Reshaping a nanobody against a bacterial DUF427 protein

Our target is a bacterial DUF427 domain-containing protein, with the sequence MPRAIWNGRVIAESDDTVVVEGNHYFPRDAVRSEYLRASEKHTICVWKGRASYFSLQAEDERAEDAAWFYPKPFRPAARIGGRVAFGSGITIGE

Our starting nanobody, numbered sequentially along the chain, is QVQLQESGGGLVQAGGSLRLSCAASGRFDLIKDMGWFRQAPGTEREFVAAIVLSTLKTYYADSVKGRFTISIDKAKNTVYLQMNSLKPEDTAVYYCAAQVWIGYNDFEVYWGQGTQVTVSS

Modelled complex:
């Protein structure tokens, strides 16, 4: 079962991930919201659409813009809509 | 660090064909994906087609599948959009876009200036 691990913490866990370009996209309800903080960062992927970001926070540890999701993906990326992926500093274990 | 120049737009009769070109220059080695978008007056810019440069995998909007083909000539750093069976609703300014690495898992999108395609009935 895929797990997203950040600084020894399991921040997401699901058997229902979608892997796109080497990133695991977790169902939103599988992500522990207590670690998520709002971010104003957005990026554009030419075939996935516009990504929105979260930062990760736990006590005095923070990873800026370390998670992203596509709330309104383009059609080719419809299967990752609303799912959350994690970047540098987060490992995917079993 | 990447410049994009579109060409090939123009006026064409419904049912006709047109081929758009997008020449990329600068740090071409940093381009991950290239694609085409379009915008008609009073609408948001919409996705048309994209190609992933490392795998050559292609993606299309439902409205253009079977009529439009994206391709690349890597020797010329140029992406093409072959548009067949054109309809009046394909009338728009067409923009080339390149998704470029700017850091670890970090990207920027560079846009061309756009080329007008007008399909008359």
């Amino acid at each position: 079962m895929p797990r997203a691990i950040w600084n020894g913490r399991v921040i997401a866990e699901s058997d229902d991930t979608v892997v796109v370009e080497g990133n695991h996209y977790f169902p939103r309800d599988a992500v522990r919201s207590e670690y998520l903080r709002a971010s104003e960062k957005h990026t554009i992927c030419v075939w996935k659409g516009r990504a929105s970001y979260f930062s990760l926070q736990a006590e005095d540890e923070r990873a800026e813009d370390a998670a992203w999701f596509y709330p309104k993906p383009f059609r080719p990326a419809a299967r990752i809509g609303g799912r959350v992926a994690f970047g540098s500093g987060i490992t995917i274990g079993e | 660090q990447v410049q994009l120049q579109e060409s090939g737009g123009g006026l064409v009769q419904a049912g006709g064909s047109l081929r758009l070109s997008c020449a990329a220059s600068g740090r071409f080695d940093l381009i991950k994906d290239m694609g085409w978008f379009r915008q008609a007056p009073g609408t948001e810019r919409e996705f048309v087609a994209a190609i992933v440069l490392s795998t050559l995998k292609t993606y299309y909007a439902d409205s253009v599948k079977g009529r439009f083909t994206i391709s690349i000539d890597k020797a010329k750093n140029t992406v093409y959009l072959q548009m067949n069976s054109l309809k009046p609703e394909d009338t728009a300014v067409y923009y080339c876009a390149a998704q470029v690495w700017i850091g670890y898992n970090d990207f920027e999108v560079y846009w061309g200036q756009g080329t007008q395609v007008t399909v008359s009935s």

The structures and binding effects here, however plausible, are computed predictions rather than measurements.

We begin with K57R+V109N. The binder's Lys57, in CDR2, has no lasting contact, while Val109, in CDR3, rests against target Ile44. The predicted affinity exceeds that of the starting design, and this becomes our reference, the best design so far. Arg57 remains unengaged, but Asn109 keeps the Ile44 contact and adds a hydrogen bond to its backbone. That bond may explain the gain, though the replacements are not tested separately.

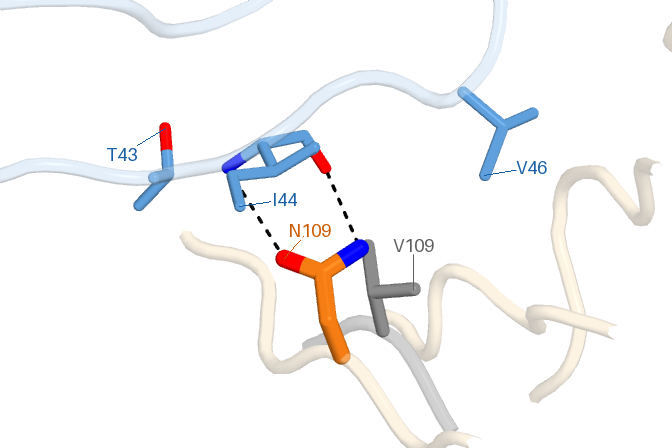
V109N beside target Thr43, Ile44 and Val46, with the old side chain gray, the new one orange and the target's residues blue. In every panel, a dashed line is a polar contact in that particular model; a bond that most other predictions lack is treated as absent in the text.

Next comes Q99D, in CDR3, where glutamine touches target Cys45 and hydrogen-bonds to the Val46 backbone. The variant is expected to far surpass the reference, and takes its place. Aspartate keeps the bond and settles against Val46, while the binder's Asn105 gains hydrogen bonds to target Thr43 and Tyr70. The shorter side chain probably lets the loop seat better.

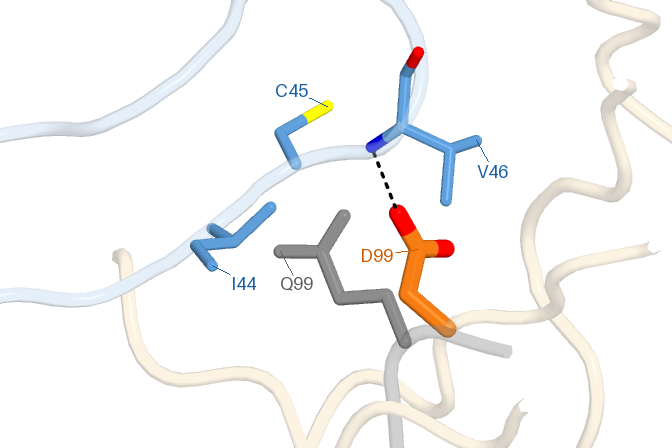
Q99D with target Ile44, Cys45 and Val46.

D99E lengthens that aspartate, the one bonded to target Val46. The modelled binder engages the target much less tightly, so Asp99 stays. Glutamate lies against Cys45 without the backbone bond, and the binder's Asn105 loses bonds to Thr43, Tyr53 and Tyr70. Since the charge is unchanged, length seems decisive.

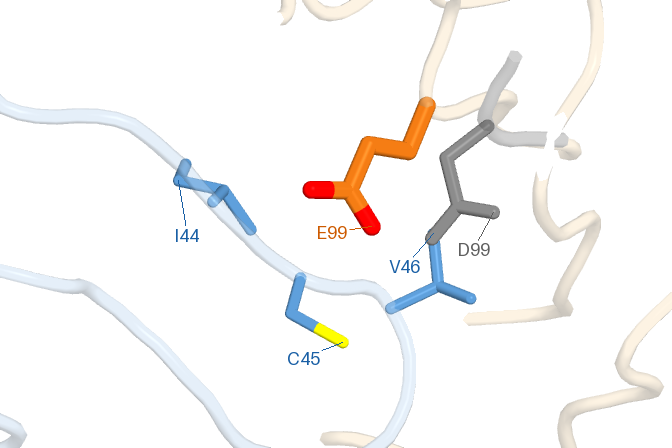
D99E with target Ile44, Cys45 and Val46.

Now take V100A+F107Y, both in CDR3. Val100 makes no consistent contact, and Phe107 leans on target Cys45. Predicted binding strength shrinks sharply, and we keep the reference. Ala100 is also unengaged and Tyr107 still meets Cys45, so the contacts leave the loss unexplained.

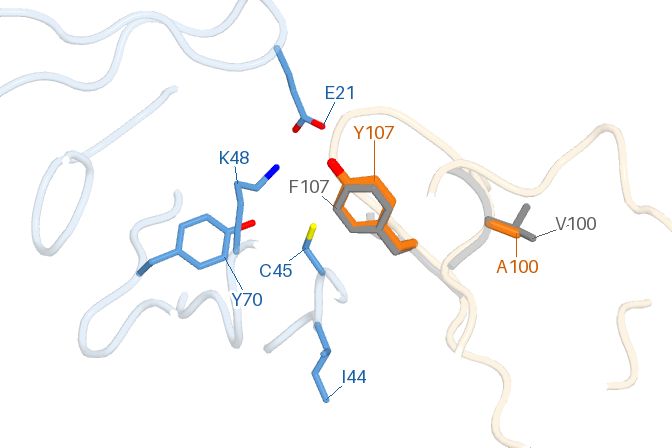
V100A+F107Y near target Ile44, Cys45 and Lys48.

In G35I+V52T, CDR1's Gly35 grazes target Val46, and CDR2's Val52 sits against Trp47. The variant likely ranks far below the reference and is dropped. Ile35 presses on Val46 and Trp47, Thr52 leaves Trp47 and just brushes Glu21, and the binder's Phe37 and Phe47 both lose target Phe74. Added bulk may shift the binder, although the polar threonine could contribute.

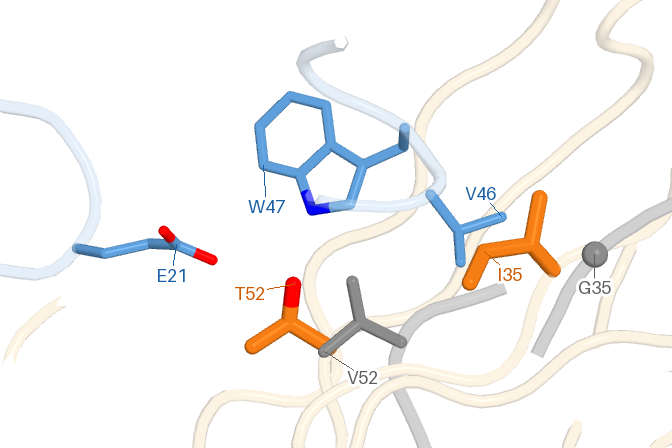
G35I+V52T with target Glu21, Val46 and Trp47.

We turn to L56G+D106N. Leu56, in CDR2, has no regular partner, while Asp106, in CDR3, forms a salt bridge with target Lys41. The computed affinity roughly equals that of the reference, which stays. Gly56 is likewise unengaged, and Asn106 hydrogen-bonds to Lys41, suggesting that a neutral polar partner can serve this lysine.

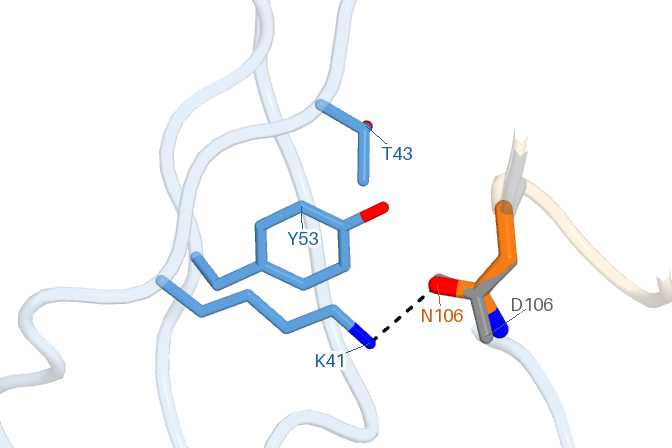
D106N with target Lys41, Thr43 and Tyr53.

Y59N replaces a CDR2 tyrosine lying against target Trp47 and Pro76. We expect this variant to fall far short of the reference, so tyrosine remains. Asparagine reaches Pro76 but not Trp47. A small amide probably cannot supply the broad surface that an aromatic ring offers tryptophan.

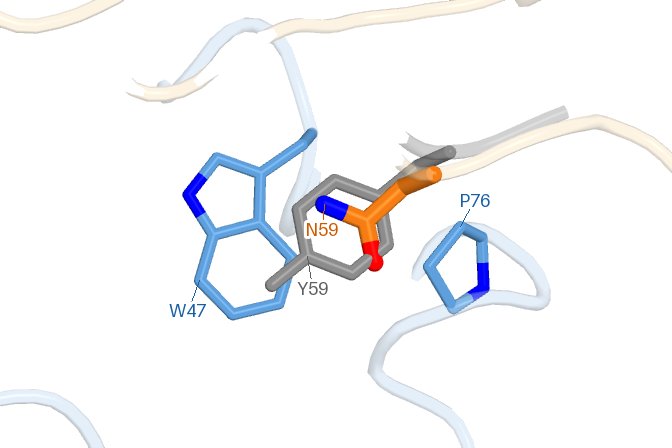
Y59N with target Trp47 and Pro76.

With K32G we remove a CDR1 lysine that forms a salt bridge with target Glu21, while sitting near the like charge of Lys48. The binder is predicted to hold the target far less tightly, and is set aside. Glycine makes no lasting contact. The salt bridge apparently outweighs any repulsion, and glycine may also loosen the loop.

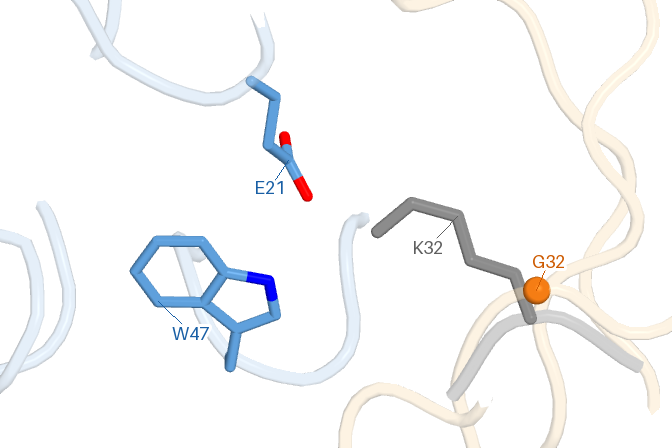
K32G with target Glu21 and Trp47.

F107E puts an acid in place of the CDR3 ring touching target Cys45. Modelled binding strength shrinks, and Phe107 stays. Glutamate still reaches Cys45, but the binder's Asn105 loses its backbone bond to Thr43. A flexible, charged side chain may support this loop less well than the ring.

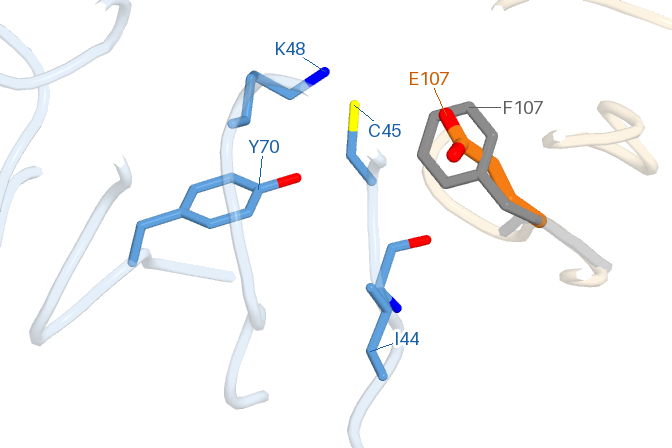
F107E near target Ile44, Cys45 and Lys48.

Consider S54K+D106N+F107Y. CDR2's Ser54 has no stable contact, Asp106 pairs with target Lys41, and Phe107 meets Cys45. This binder likely ranks well below the reference, and we leave it behind. Lys54 finds no partner and Asn106 bonds to Lys41, but Tyr107 leaves Cys45 and only skims Thr43, to which the binder's Asn105 loses its bond. CDR3 may be displaced, though we cannot blame one replacement.

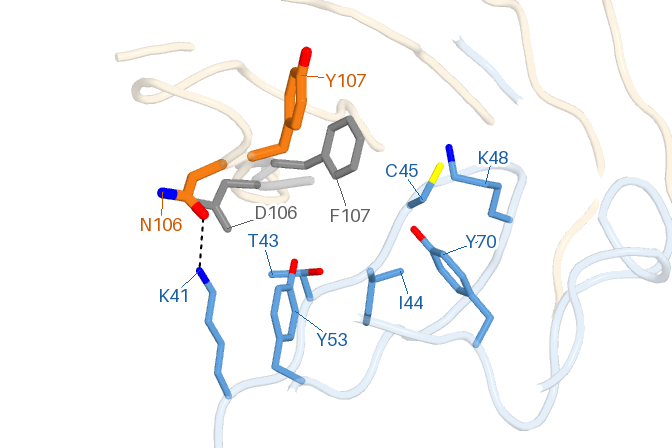
D106N and F107Y near target Lys41, Thr43 and Cys45.

In A50S+Y104H, CDR2's Ala50 touches target Trp47, and CDR3's Tyr104 covers Gly87 and Ser88. The predicted affinity trails far behind, so the reference stands. The variant cannot be placed on the target with confidence, leaving us no new contacts to interpret. Either replacement could be responsible.

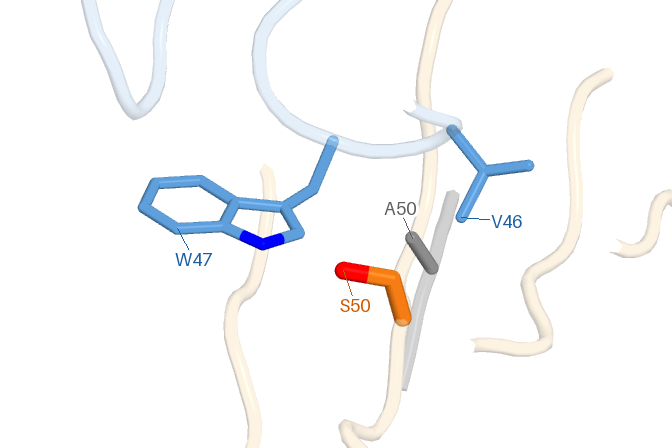
A50S with target Val46 and Trp47.

V100A+D106N+F107Y combines the unengaged position 100 with the residues facing target Lys41 and Cys45. It is expected to fall short of the reference and is not kept. Ala100 stays unengaged, Asn106 bonds to Lys41, and Tyr107 keeps Cys45 while adding a hydrogen bond to Lys48. The extra bond does not rescue the design, and the contacts offer no clear cause.

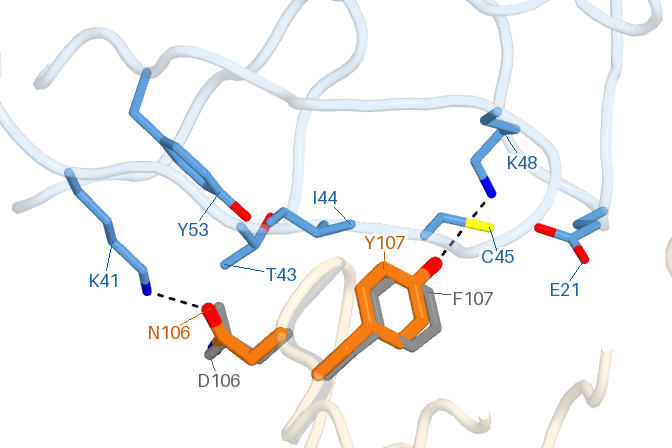
D106N and F107Y near target Lys41, Cys45 and Lys48.

K32H returns to the lysine paired with target Glu21. In the model this binder engages less tightly, so we retain Lys32. Histidine, shorter and mostly uncharged, makes only a glancing contact with Glu21. As with glycine, the missing salt bridge is the likely cost.

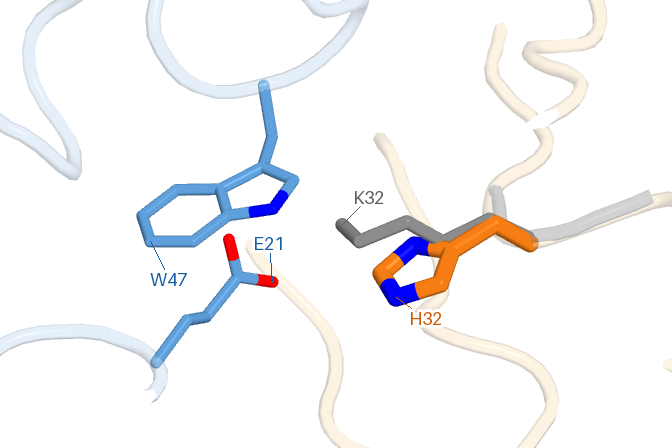
K32H with target Glu21 and Trp47.

G35P+A98S changes two small residues, in CDR1 and CDR3, that each lightly touch target Val46. Computed binding strength drops steeply, and the reference holds. Pro35 contacts Val46 and Trp47, Ser98 has no persistent partner, and the binder's Phe37 and Phe47 again lose target Phe74. The echo of Ile35 suggests crowding at position 35, though neither replacement there is tested alone.

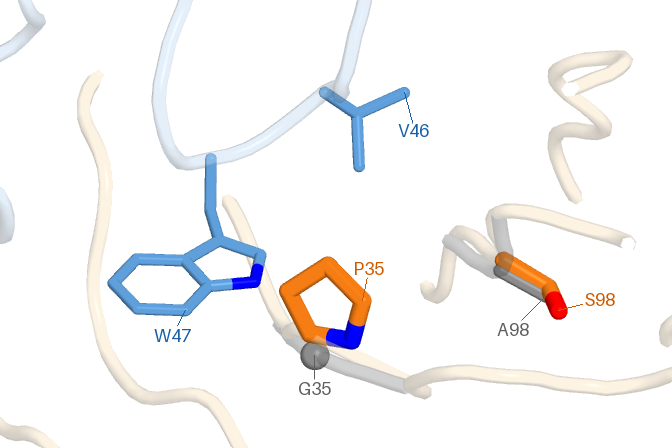
G35P+A98S with target Val46 and Trp47, the old binder laid onto the new pose.

Now W101Y+I102L+D106N, all in CDR3. Trp101 and Ile102 have no sustained contact, and Asp106 pairs with target Lys41. The variant likely ranks above the reference, and replaces it. Tyr101 and Leu102 remain unengaged, Asn106 hydrogen-bonds to Lys41, and the binder's Phe107 gains contact with Ile44. A subtle change in loop shape may help, but no single replacement can take the credit.

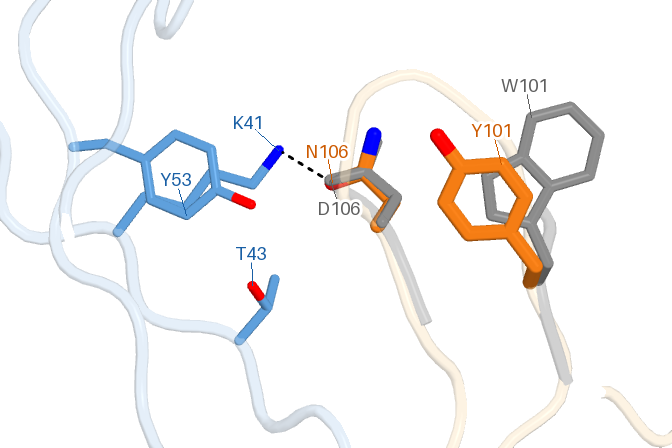
W101Y and D106N, with target Lys41, Thr43 and Tyr53.

N106L replaces the asparagine now hydrogen-bonded to target Lys41. Its predicted affinity is far below that of the reference, so Asn106 stays. Leucine touches the lysine but cannot accept a hydrogen bond, as both aspartate and asparagine can, which probably explains the loss.

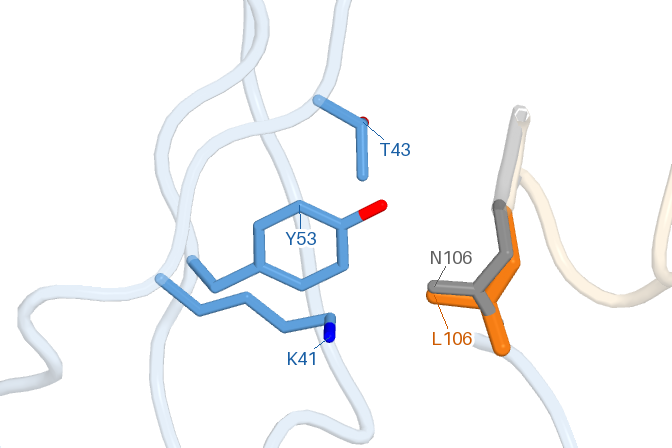
N106L with target Lys41, Thr43 and Tyr53.

The best design overall carries K57R+Q99D+W101Y+I102L+D106N+V109N. It is predicted to bind far better than the start, with a confidently modelled interface, and its sequence is QVQLQESGGGLVQAGGSLRLSCAASGRFDLIKDMGWFRQAPGTEREFVAAIVLSTLRTYYADSVKGRFTISIDKAKNTVYLQMNSLKPEDTAVYYCAADVYLGYNNFENYWGQGTQVTVSS

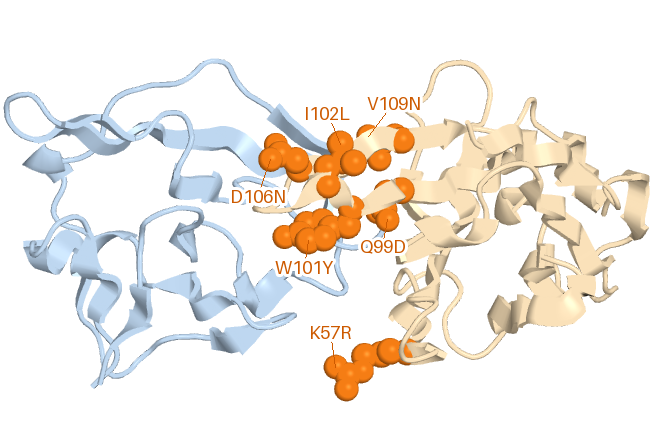
The whole final complex, with the target pale blue, the binder pale orange and the side chains that differ from the start as orange spheres.

So what does this target want? The predictions favor a CDR3 that hydrogen-bonds along the target's stretch from Lys41 to Val46. That means a short aspartate at binder position 99 for the Val46 backbone, asparagine at 109 for the Ile44 backbone, and a polar acceptor at 106 for Lys41. Asn105 ties in target Thr43, Tyr53 and Tyr70, while Phe107 covers Ile44 and Cys45.

Elsewhere, they favor lysine at binder position 32 for target Glu21, and an aromatic ring at 59 for Trp47 and Pro76. The framework's Phe37 and Phe47 meet target Phe74, and its Asp62 pairs with Arg75, though these three go unvaried.

They disfavor a longer side chain at 99, a hydrophobic one at 106, an acid at 107, and losing the charge at 32 or the ring at 59. More tentatively, because their replacements come only in combinations, they favor keeping Gly35, Ala50 and Tyr104, and phenylalanine over tyrosine at 107.